The binder covers a mixed surface of helices, loops and short strands on a winged helix-turn-helix DNA-binding protein from Prolixibacteraceae. One side offers an exposed phenylalanine beside a charged helix, and the other offers several leucines near a loop with adjacent prolines. All structures and binding effects described here are computed, and however plausible they look, none has been measured.

Target sequence: MARIKDKTEKKIVQFLDENGPSFLGEVVKELKLSYSKGLEHVTQLLSKGIIKHSDPPLQYELNSEQK

Starting antibody Fv: VH: QVQLVQSGAEVKKPGASVKVSCKGSGYDFEKHSHHWVRQAPGQRLEWIGEIFPIVRYIKYNQKFKGRVTLTVDISASTAYMELSSLRSEDTAVYYCARAIESADIPPVLDIWGQGTLVTVSS VL: DVVMTQSPLSLPVTPGEPASISCRSSQSLVSRLGNIYLNWYLQKPGQSPQLLIYGASSRASGVPDRFSGSGSGTDFTLKISRVEAEDVGVYYCMQSLQSPLTFGQGTKVEIK

Co-folded model of the target and the binder:
């Protein structure tokens, strides 16, 4: 949260904080984003270490270390 | 037209390796994960793993961990599966498949390659 | 691993008659957000699997209305209202909520 300037990325992080591990389709449905836009944002959040992949397949969750 | 075209059938001896290719066309290859699934004669479908390079994701079925490697050449729109230390029980048809996902579609394998028969015999 | 169990495993049918296939999972296939991660495939003789139903009940593009899916939790059903000759093959349920992805044993539908 503290290192995130993009408003949409803040909303993604808040969604994951509230709902736990989620598929990107679930995230974009709630935030009313296209899947392609969601993919761009999660790619950025992954590169910053703010989120990580979870198990089950290809879900996303907050990184507990909050890089 | 969206399609996946796989490399041709292979005959291998036990202990060898095989690398199967899967070329996608008609869609934005890099924006999809790609899966590998095999089917031994008369058996159910068995998931091998998935790869999604732009989100730096690879997941293997534990049954194959250590023997399988998934890679993608994005510029060639081609996925590869390499299986090493082959045994007779690895004889199967190997499929690649594209996954789709959206706000309204949970992750699902919608387009499959034609399959590649790999035969392992002494 | 989530175990997927289909019944029956063999289903001979007369053309024009209905068919029903059951799939049961060892764990719920409903996410915390209420979405259902159960899919149905048809593998026609000599072909790759093709997607019929996703999300338990949604028909994939180009799939005829005679195919319908239902169920939630751990119990799911695929129905064919009137079987046609082109419907022969092996039907698989598959779950995509947990790793590894797992398939049922298959149900072979054939004309008797």
């Amino acid at each position: 949260m503290a290192r995130i300037k993009d408003k949409t990325e803040k909303k993604i992080v808040q969604f994951l904080d509230e709902n736990g591990p989620s598929f990107l389709g679930e995230v974009v449905k709630e935030l009313k984003l296209s899947y392609s836009k969601g993919l761009e944002h999660v790619t950025q959040l992954l590169s910053k270490g703010i989120i990580k992949h979870s198990d089950p397949p290809l879900q996303y969750e907050l990184n507990s270390e909050q890089k | 037209q969206v399609q996946l075209v796989q490399s041709g059938a292979e005959v291998k001896k036990p202990g060898a390796s095989v690398k199967v290719s899967c070329k996608g066309s008609g869609y934005d290859f890099e924006k999809h994960s790609h899966h590998w699934v095999r089917q031994a004669p008369g058996q159910r479908l068995e998931w091998i793993g998935e790869i999604f390079p732009i989100v730096r994701y690879i997941k293997y079925n534990q049954k194959f961990k250590g023997r399988v490697t998934l890679t993608v050449d994005i510029s060639a729109s081609t996925a590869y599966m390499e299986l090493s230390s082959l045994r007779s029980e690895d004889t199967a048809v190997y499929y690649c498949a594209r996954a789709i996902e959206s706000a309204d579609i949970p992750p699902v394998l919608d387009i499959w390659g034609q399959g590649t028969l790999v035969t392992v015999s002494s | 691993d989530v175990v997927m169990t289909q019944s029956p495993l063999s289903l001979p049918v007369t053309p024009g008659e209905p068919a029903s296939i059951s799939c049961r999972s060892s764990q719920s296939l409903v996410s915390r957000l209420g979405n259902i991660y159960l899919n149905w495939y048809l593998q026609k003789p000599g072909q790759s699997p093709q997607l019929l139903i996703y999300g338990a009940s949604s028909r994939a593009s180009g799939v005829p209305d005679r195919f319908s899916g239902s169920g939630s939790g751990t119990d799911f059903t695929l129905k064919i209202s009137r079987v046609e000759a082109e419907d022969v093959g092996v039907y698989y349920c598959m779950q995509s909520l947990q790793s590894p992805l797992t398939f049922g044993q298959g149900t072979k539908v054939e004309i008797k």

Numbering is sequential along each chain and follows no antibody scheme. Binder residues carry the label VH or VL, and unlabelled residues belong to the target.

Initially, CDR-H2 lies against target L39, L46, H53, D55 and L58, while CDR-H3 reaches F23, L24, G25, K29 and Y35. CDR-L1 gathers around E26, and CDR-L3 meets F23 and P57. Each step edits the baseline, meaning the best design so far, and is compared with it.

## Step 1: VH 101 and VL 99

The edits are VH E101S + VL S99W. In CDR-H3, VH E101 hydrogen-bonds to target Y35 and the backbone of L24 and G25, while VL S99 in CDR-L3 rests on P57. The variant scores far below the baseline. The new serine keeps only packing against Y35, and the tryptophan covers P56 and P57. Serine is probably too short to reach the glutamate's partners, although the tryptophan may also carry a cost.

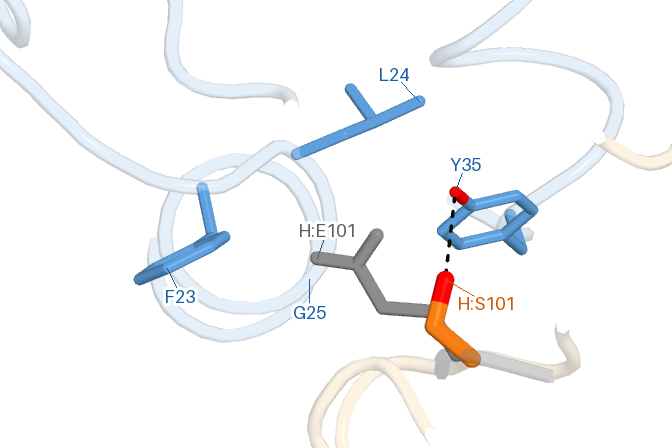
VH E101S is shown with the old side chain in gray, the new one in orange, and target F23, L24, G25 and Y35 in blue. These views use one predicted model apiece and draw its polar contacts as dashes; the text counts only contacts that most of the models share.

## Step 2: VH 101 and VL 32

VH E101V + VL R32L replaces the same hydrogen-bonding glutamate and a CDR-L1 arginine that grazes target N19. The calculation strongly disfavors the pair. Valine lies against Y35, leucine finds no lasting contact, and VH A103 loses its contact with K29. A valine side chain cannot accept hydrogen bonds, which plausibly explains part of the drop.

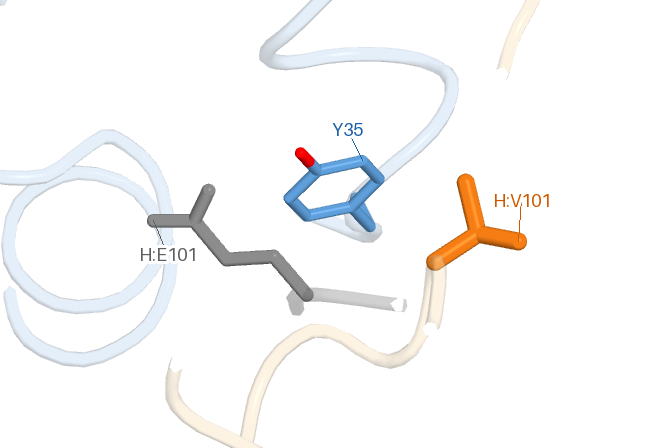
VH E101V is shown beside target Y35, with the old binder superposed on the new pose.

## Step 3: VH 33 and 103

VH S33F + VH A103F enlarges two small residues. VH S33 in CDR-H1 has no consistent target contact, and VH A103 in CDR-H3 sits against K29. This design scores far below the baseline. It cannot be placed reliably on the target, so no contacts explain the result, though crowding by either ring is possible.

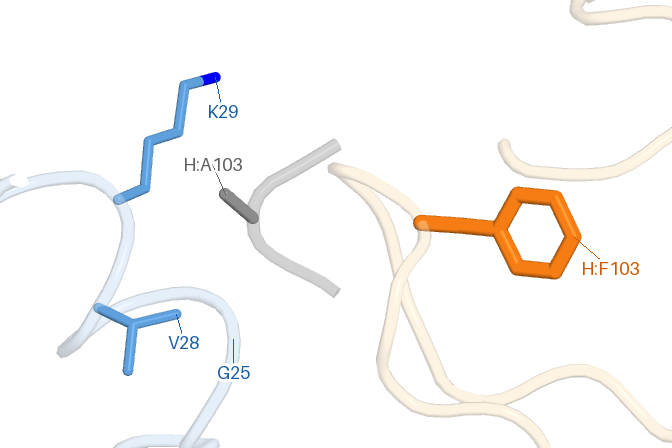
VH A103F is superposed on the earlier design's pose, near target G25, V28 and K29.

## Step 4: VH 52 and 57

VH F52I + VH Y57F alters CDR-H2. VH F52 contacts target L39 and L58, while VH Y57 lies against H53 and L58 and hydrogen-bonds to the L58 backbone. The combination is disfavored by the calculation. Isoleucine retains only L58. Phenylalanine keeps the tyrosine's packing and, like VH E50, now touches P57, but it has no hydroxyl for the backbone bond. The added packing apparently fails to offset these losses.

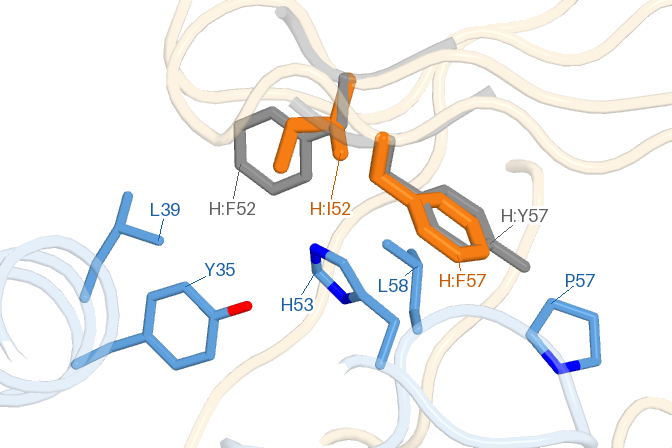
VH F52I + VH Y57F appears among target Y35, L39, H53, P57 and L58.

## Step 5: VL 35 and 97

VL N35D + VL L97E introduces two carboxylates. VL N35 hydrogen-bonds to target E26, and VL L97 leans on F23. The result scores far below the baseline. The aspartate sits close to the negative E26, the bond from VL S31 to E26 disappears, and the new glutamate leaves F23 and only skims P56 and P57. Charge repulsion and lost hydrophobic contact are both likely contributors.

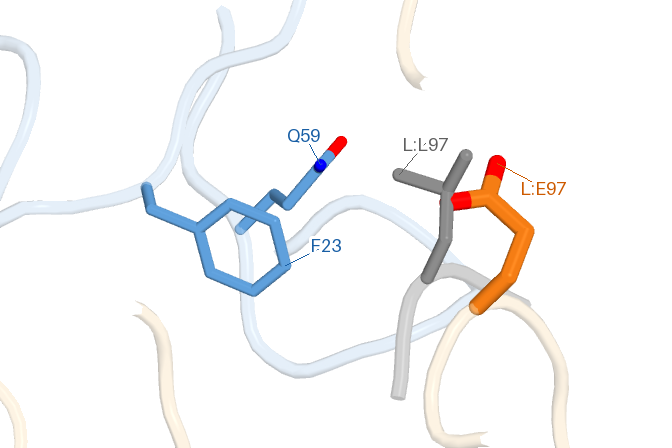
VL L97E is drawn with target F23 and Q59.

## Step 6: VH 31 and VL 99

In VH K31R + VL S99T, the original CDR-H1 lysine touches target L39 and the serine touches P57. The variant scores about level with the baseline and is not carried forward. Arginine keeps L39 and hydrogen-bonds to the side chain and backbone of S36, while threonine contacts both P56 and P57. These contacts do not explain why no gain follows.

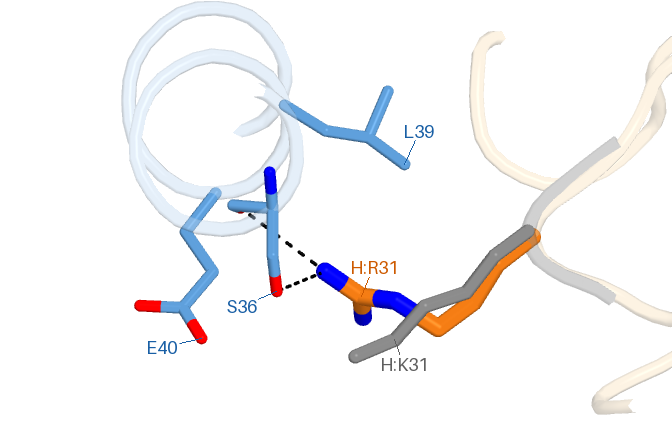
VH K31R is shown near target S36, L39 and E40.

## Step 7: VH 55, 57 and 101

This step combines VH V55T + VH Y57W + VH E101A. VH V55 in CDR-H2 contacts target L46 and H53 and makes a backbone hydrogen bond to H53. VH Y57 bonds to the L58 backbone, and VH E101 to L24, G25 and Y35. Together the edits score below the baseline.

Threonine keeps L46 and the backbone bond, exchanging its packing on H53 for a hydrogen bond. Tryptophan still covers H53 and L58, and alanine touches Y35, but neither keeps its predecessor's hydrogen bonds, which may be the main cost. VH A103 also parts from K29.

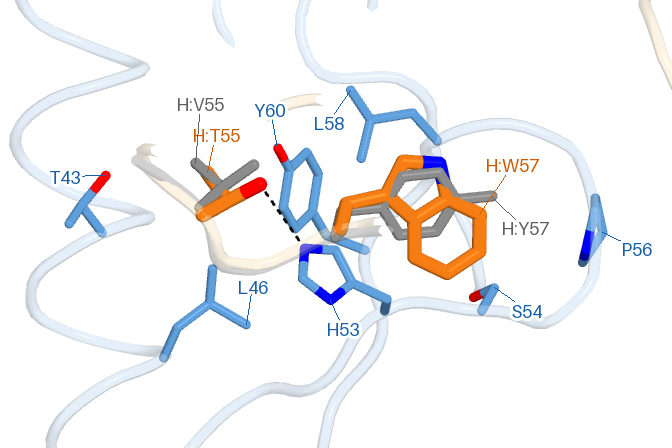
VH V55T + VH Y57W is drawn with target residues including L46, H53 and L58.

## Step 8: VH 103 and VL 33

VH A103T + VL L33H changes the alanine beside target K29 and a CDR-L1 leucine that contacts F15, N19 and E26. The calculation disfavors this variant. Threonine reaches V28 as well as K29, and histidine keeps the leucine's contacts while adding hydrogen bonds to S22 and E26. The contacts alone do not account for the decline, though partly burying polar groups may cost more than the new bonds return.

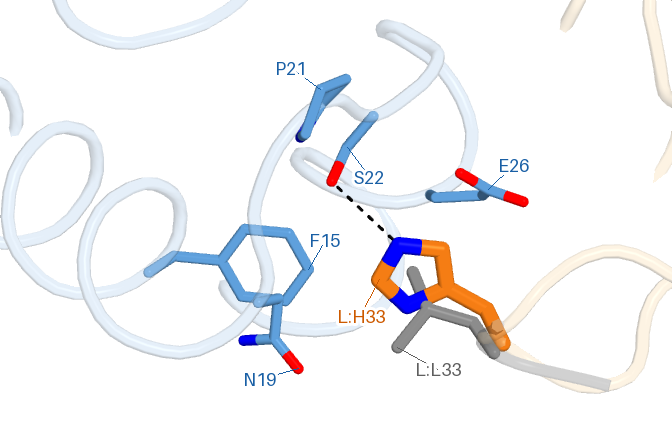
VL L33H appears with target F15, N19, P21, S22 and E26.

## Step 9: VH 56, VH 101 and VL 99

The edits are VH R56I + VH E101M + VL S99R. VH R56 in CDR-H2 brushes target H53, VH E101 bonds to L24, G25 and Y35, and VL S99 contacts P57. The set is strongly disfavored by the calculation. No dependable model of the complex emerges, so the cause is uncertain, although methionine lacks the carboxylate that made those bonds.

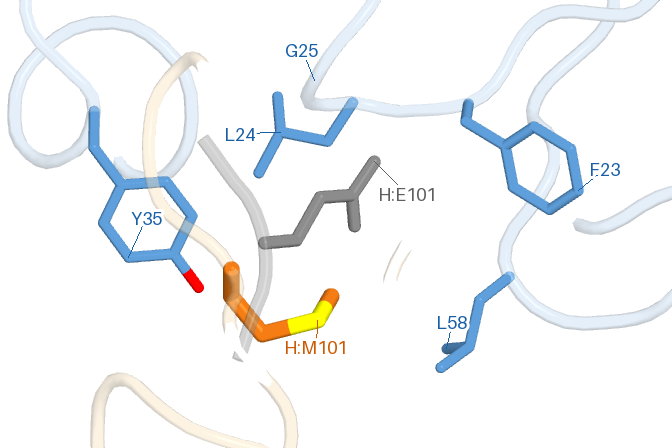
VH E101M is shown with target F23, L24, G25, Y35 and L58.

## Step 10: VH 101 and VL 37

VH E101F + VL Y37H replaces the glutamate facing target L24, G25 and Y35, along with a CDR-L1 tyrosine that contacts F23 and hydrogen-bonds to E26. The pair scores below the baseline. Phenylalanine rests on Y35 and histidine on F23, with the hydrogen bonds gone at both sites. Ring packing seems an incomplete substitute for them.

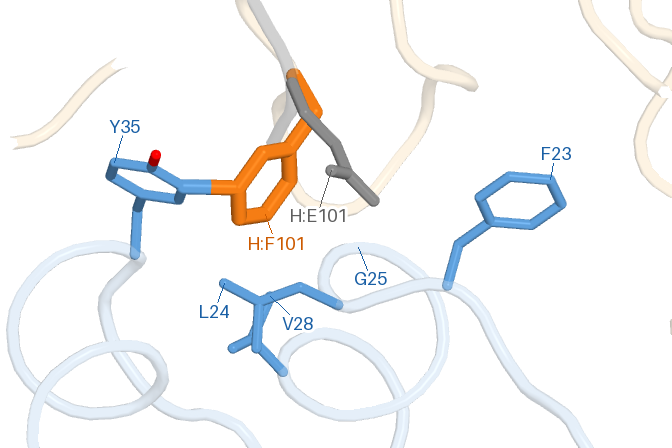
VH E101F is drawn near target F23, L24, G25, V28 and Y35.

## Step 11: VL 31, 33 and 101

VL S31R + VL L33Y + VL L101V is applied to a baseline that is still the starting design. VL S31 hydrogen-bonds to target E26, VL L33 contacts F15, N19 and E26, and VL L101 in CDR-L3 touches P57. The variant scores above the baseline, and all three edits are carried forward.

The new arginine forms a salt bridge with E26, lies against F23 and bonds to the P21 backbone. Tyrosine runs along E26, K29 and E30, hydrogen-bonding to E30, while valine has no lasting contact. Nearby, VH D104 gains a salt bridge to K29, VH A103 a backbone bond to K29, and VL R32 a bond to S22. VL N35 and VL Y37 give up their bonds to E26. Better charge pairing with this helix is a likely reason for the gain, but no single edit can be credited.

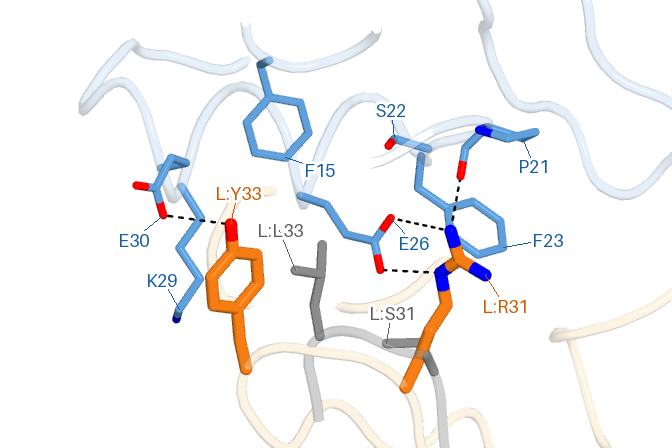
VL S31R + VL L33Y is shown with target residues including P21, F23, E26, K29 and E30, with the old binder superposed on the new pose.

## Step 12: VH 35 and 57

The edits are VH H35M + VH Y57R. VH H35 in CDR-H1 makes no regular target contact, and in the current baseline VH Y57 contacts H53 and L58 without its earlier hydrogen bond. The calculation favors this design, which becomes the baseline.

Methionine reaches P57, and arginine stays against H53 while bonding to the backbone of S54 and D55. VH E50 gains contact with P57, and VH E101 and VH P107 with L58. In exchange, VH K31 leaves L39, and VH E101 loses its L24 bond and G25 packing. Arginine is well suited to donating hydrogen bonds to backbone carbonyls, so the two edits may together fit the proline loop more closely.

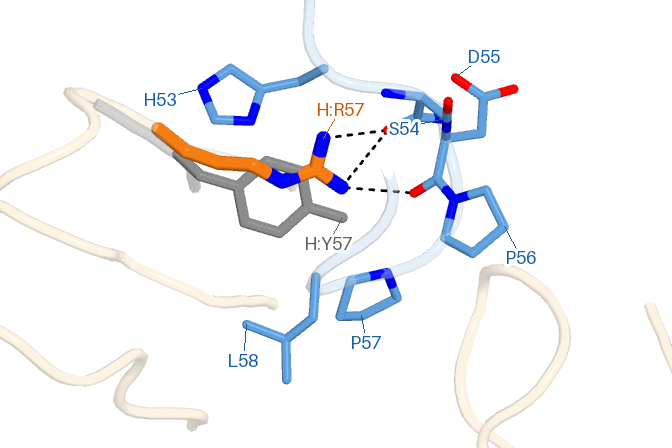
VH Y57R appears beside the target segment from H53 to L58.

## Step 13: VH 59, VL 32 and VL 99

This step applies VH K59Y + VL R32N + VL S99Y. VH K59 in CDR-H2 forms a salt bridge with target D55, which VL S99 now touches too. VL R32 now pairs with E26 and bonds to S22 and the N19 backbone. The design scores far below the baseline. Its placement is too uncertain to assign contacts, but removing positive partners of both D55 and E26 is a plausible cause.

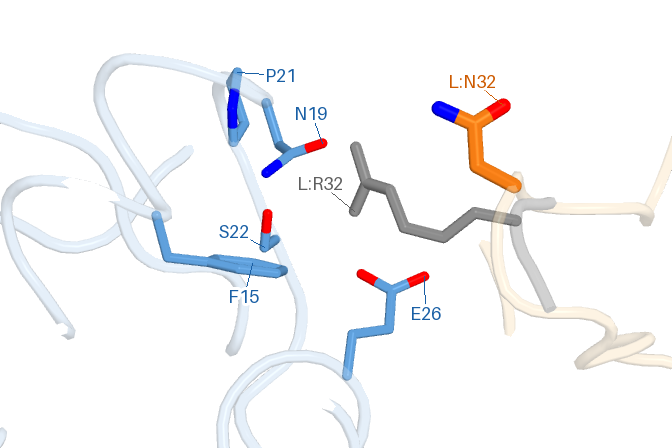
VL R32N is drawn with target F15, N19, P21, S22 and E26.

## Step 14: VH 57, VH 103 and VL 32

VH R57Q + VH A103D + VL R32Y replaces the arginine bonded to the target S54 and D55 backbone, the alanine on K29, and the arginine engaging N19, S22 and E26. The calculation disfavors it by a wide margin.

Glutamine contacts and hydrogen-bonds to H53 but loses the loop backbone. Aspartate touches K29 without forming a salt bridge, and the new tyrosine only grazes N19. VL Y33 trades K29 for F15, and VL Y37 regains its E26 bond. Losing the arginines' polar contacts probably outweighs these gains.

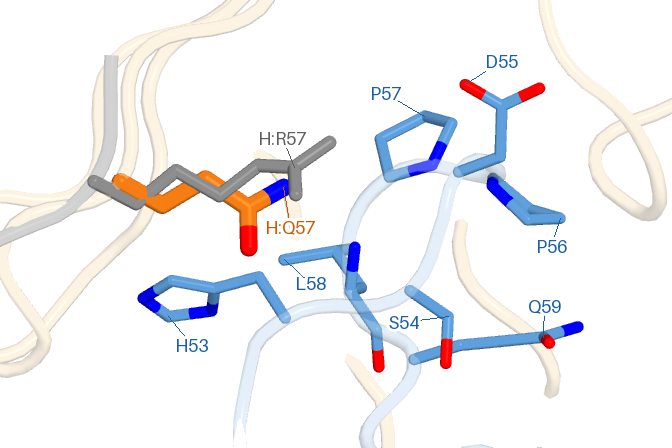
VH R57Q is shown along the target segment from H53 to Q59.

## Step 15: VH 54, 102 and 103

In VH I54S + VH S102K + VH A103H, the original CDR-H2 isoleucine contacts target L39, the CDR-H3 serine skims G25 and Y35, and the alanine meets K29. The trio scores far below the baseline.

The new serine hardly reaches L39 and T43, and lysine remains peripheral. Histidine spreads across V28, K29, S34 and Y35 and bonds to the backbone of target L33. Elsewhere, VH R57 adds contacts with P56 and P57, and VH E101 shifts its packing from Y35 to F23. VH M35 leaves P57, and the salt bridge from VH K59 to D55 breaks. Reduced cover of L39 and displacement by the bulkier histidine could both contribute.

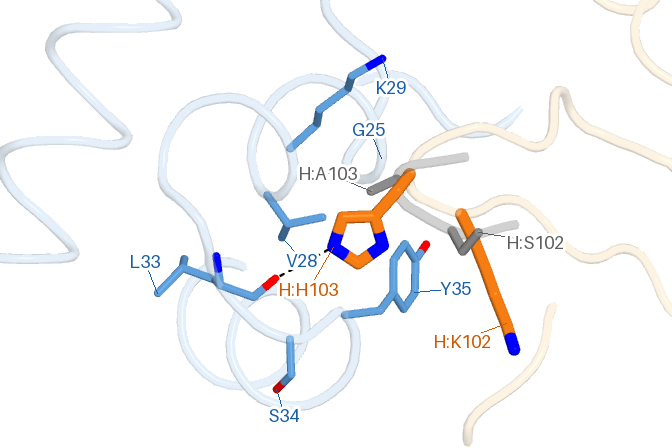
VH S102K + VH A103H appears with target G25, V28, K29, L33, S34 and Y35.

## Step 16: VH 57 and VL 33

VH R57Y + VL Y33E restores the starting tyrosine where arginine bonds to the target S54 and D55 backbone, and replaces the VL tyrosine that contacts E26 and K29 and bonds to E30. This pair is heavily disfavored by the calculation.

VH Y57 covers H53 and L58 without backbone bonds, and VH M35 and VH E50 both lose P57. VH E101 regains its L24 bond but leaves L58. VL E33 makes only glancing contact with K29. A looser fit to the proline loop and an acid placed near E26 and E30 are both reasonable explanations.

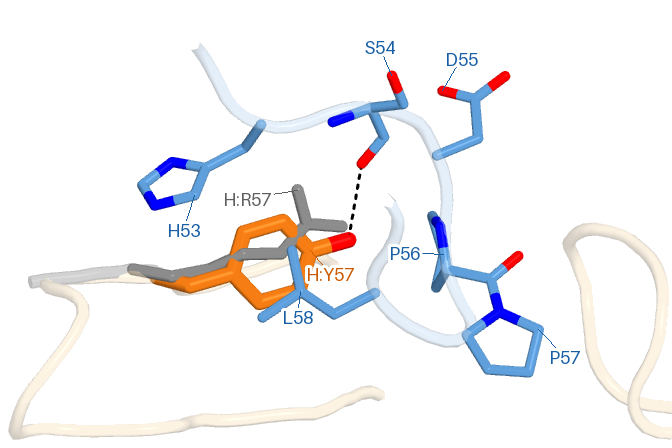
VH R57Y is drawn beside target H53, S54, D55, P56, P57 and L58.

## Step 17: VH 55 and VL 37

The edits are VH V55L + VL Y37F. VH V55 sits against target L46 and H53 with a backbone hydrogen bond to H53, and VL Y37 rests on F23. The variant scores far below the baseline. Leucine extends the packing to L39, T43 and Y60 but loses the backbone bond, while phenylalanine keeps F23. The larger leucine may push CDR-H2 away from the target strand, though a cost from the missing tyrosine hydroxyl cannot be excluded.

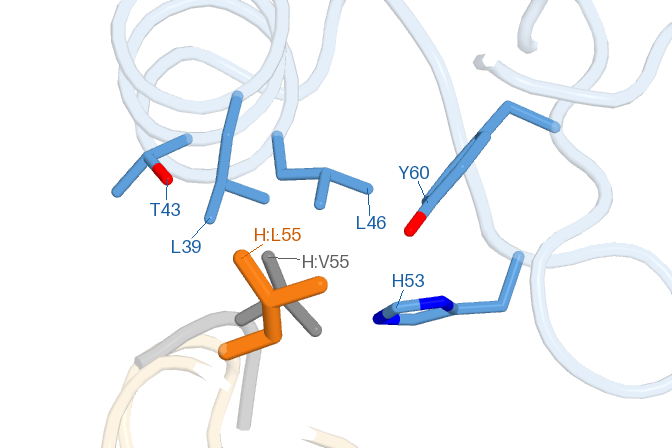
VH V55L is shown among target L39, T43, L46, H53 and Y60.

## The resulting design

The best design is the one from step 12, which scores far above the start. It carries VH H35M + VH Y57R + VL S31R + VL L33Y + VL L101V.

Final sequence: VH: QVQLVQSGAEVKKPGASVKVSCKGSGYDFEKHSHMWVRQAPGQRLEWIGEIFPIVRRIKYNQKFKGRVTLTVDISASTAYMELSSLRSEDTAVYYCARAIESADIPPVLDIWGQGTLVTVSS VL: DVVMTQSPLSLPVTPGEPASISCRSSQSLVRRYGNIYLNWYLQKPGQSPQLLIYGASSRASGVPDRFSGSGSGTDFTLKISRVEAEDVGVYYCMQSLQSPVTFGQGTKVEIK

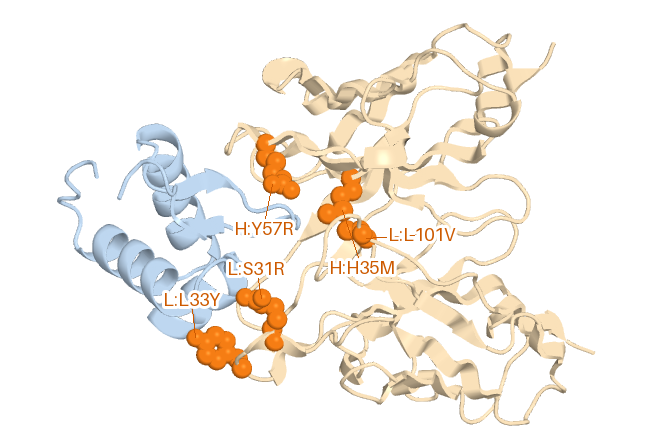
The whole final complex is shown with the target in pale blue, the binder in pale orange, and side chains that differ from the start as orange spheres.

## What the predictions favor

Every step combines edits, so preferences at single positions are inferences. At the charged helix, the predictions favor complementary partners: arginines at VL 31 and VL 32 for target E26, tyrosine at VL 33 for E30, and aspartate at VH 104 for K29. The neighboring F23 is covered by the rings and aliphatic surface of VL Y37, VL L97 and VH P107.

At the proline loop, they favor arginine at VH 57 to bond to the backbone, lysine at VH 59 to pair with D55, and methionine at VH 35 against P57. Hydrophobic VH F52, VH I54 and VH V55 together cover L39, L46 and L58, with the compact valine retaining a backbone bond to H53. In CDR-H3, glutamate at VH 101 supplies hydrogen bonds to Y35 and the G25 backbone, and a small alanine at VH 103 fits against K29. Every variant that replaces either one scores below its baseline.

The predictions argue against placing acids near E26, removing the positive partners of E26 and D55, making the contacts to F23 or L39 polar at VL 97 or VH 54, and adding bulk at VH 55 or VH 103. Extra packing is generally disfavored when it comes at the expense of a salt bridge or a backbone hydrogen bond that nothing replaces.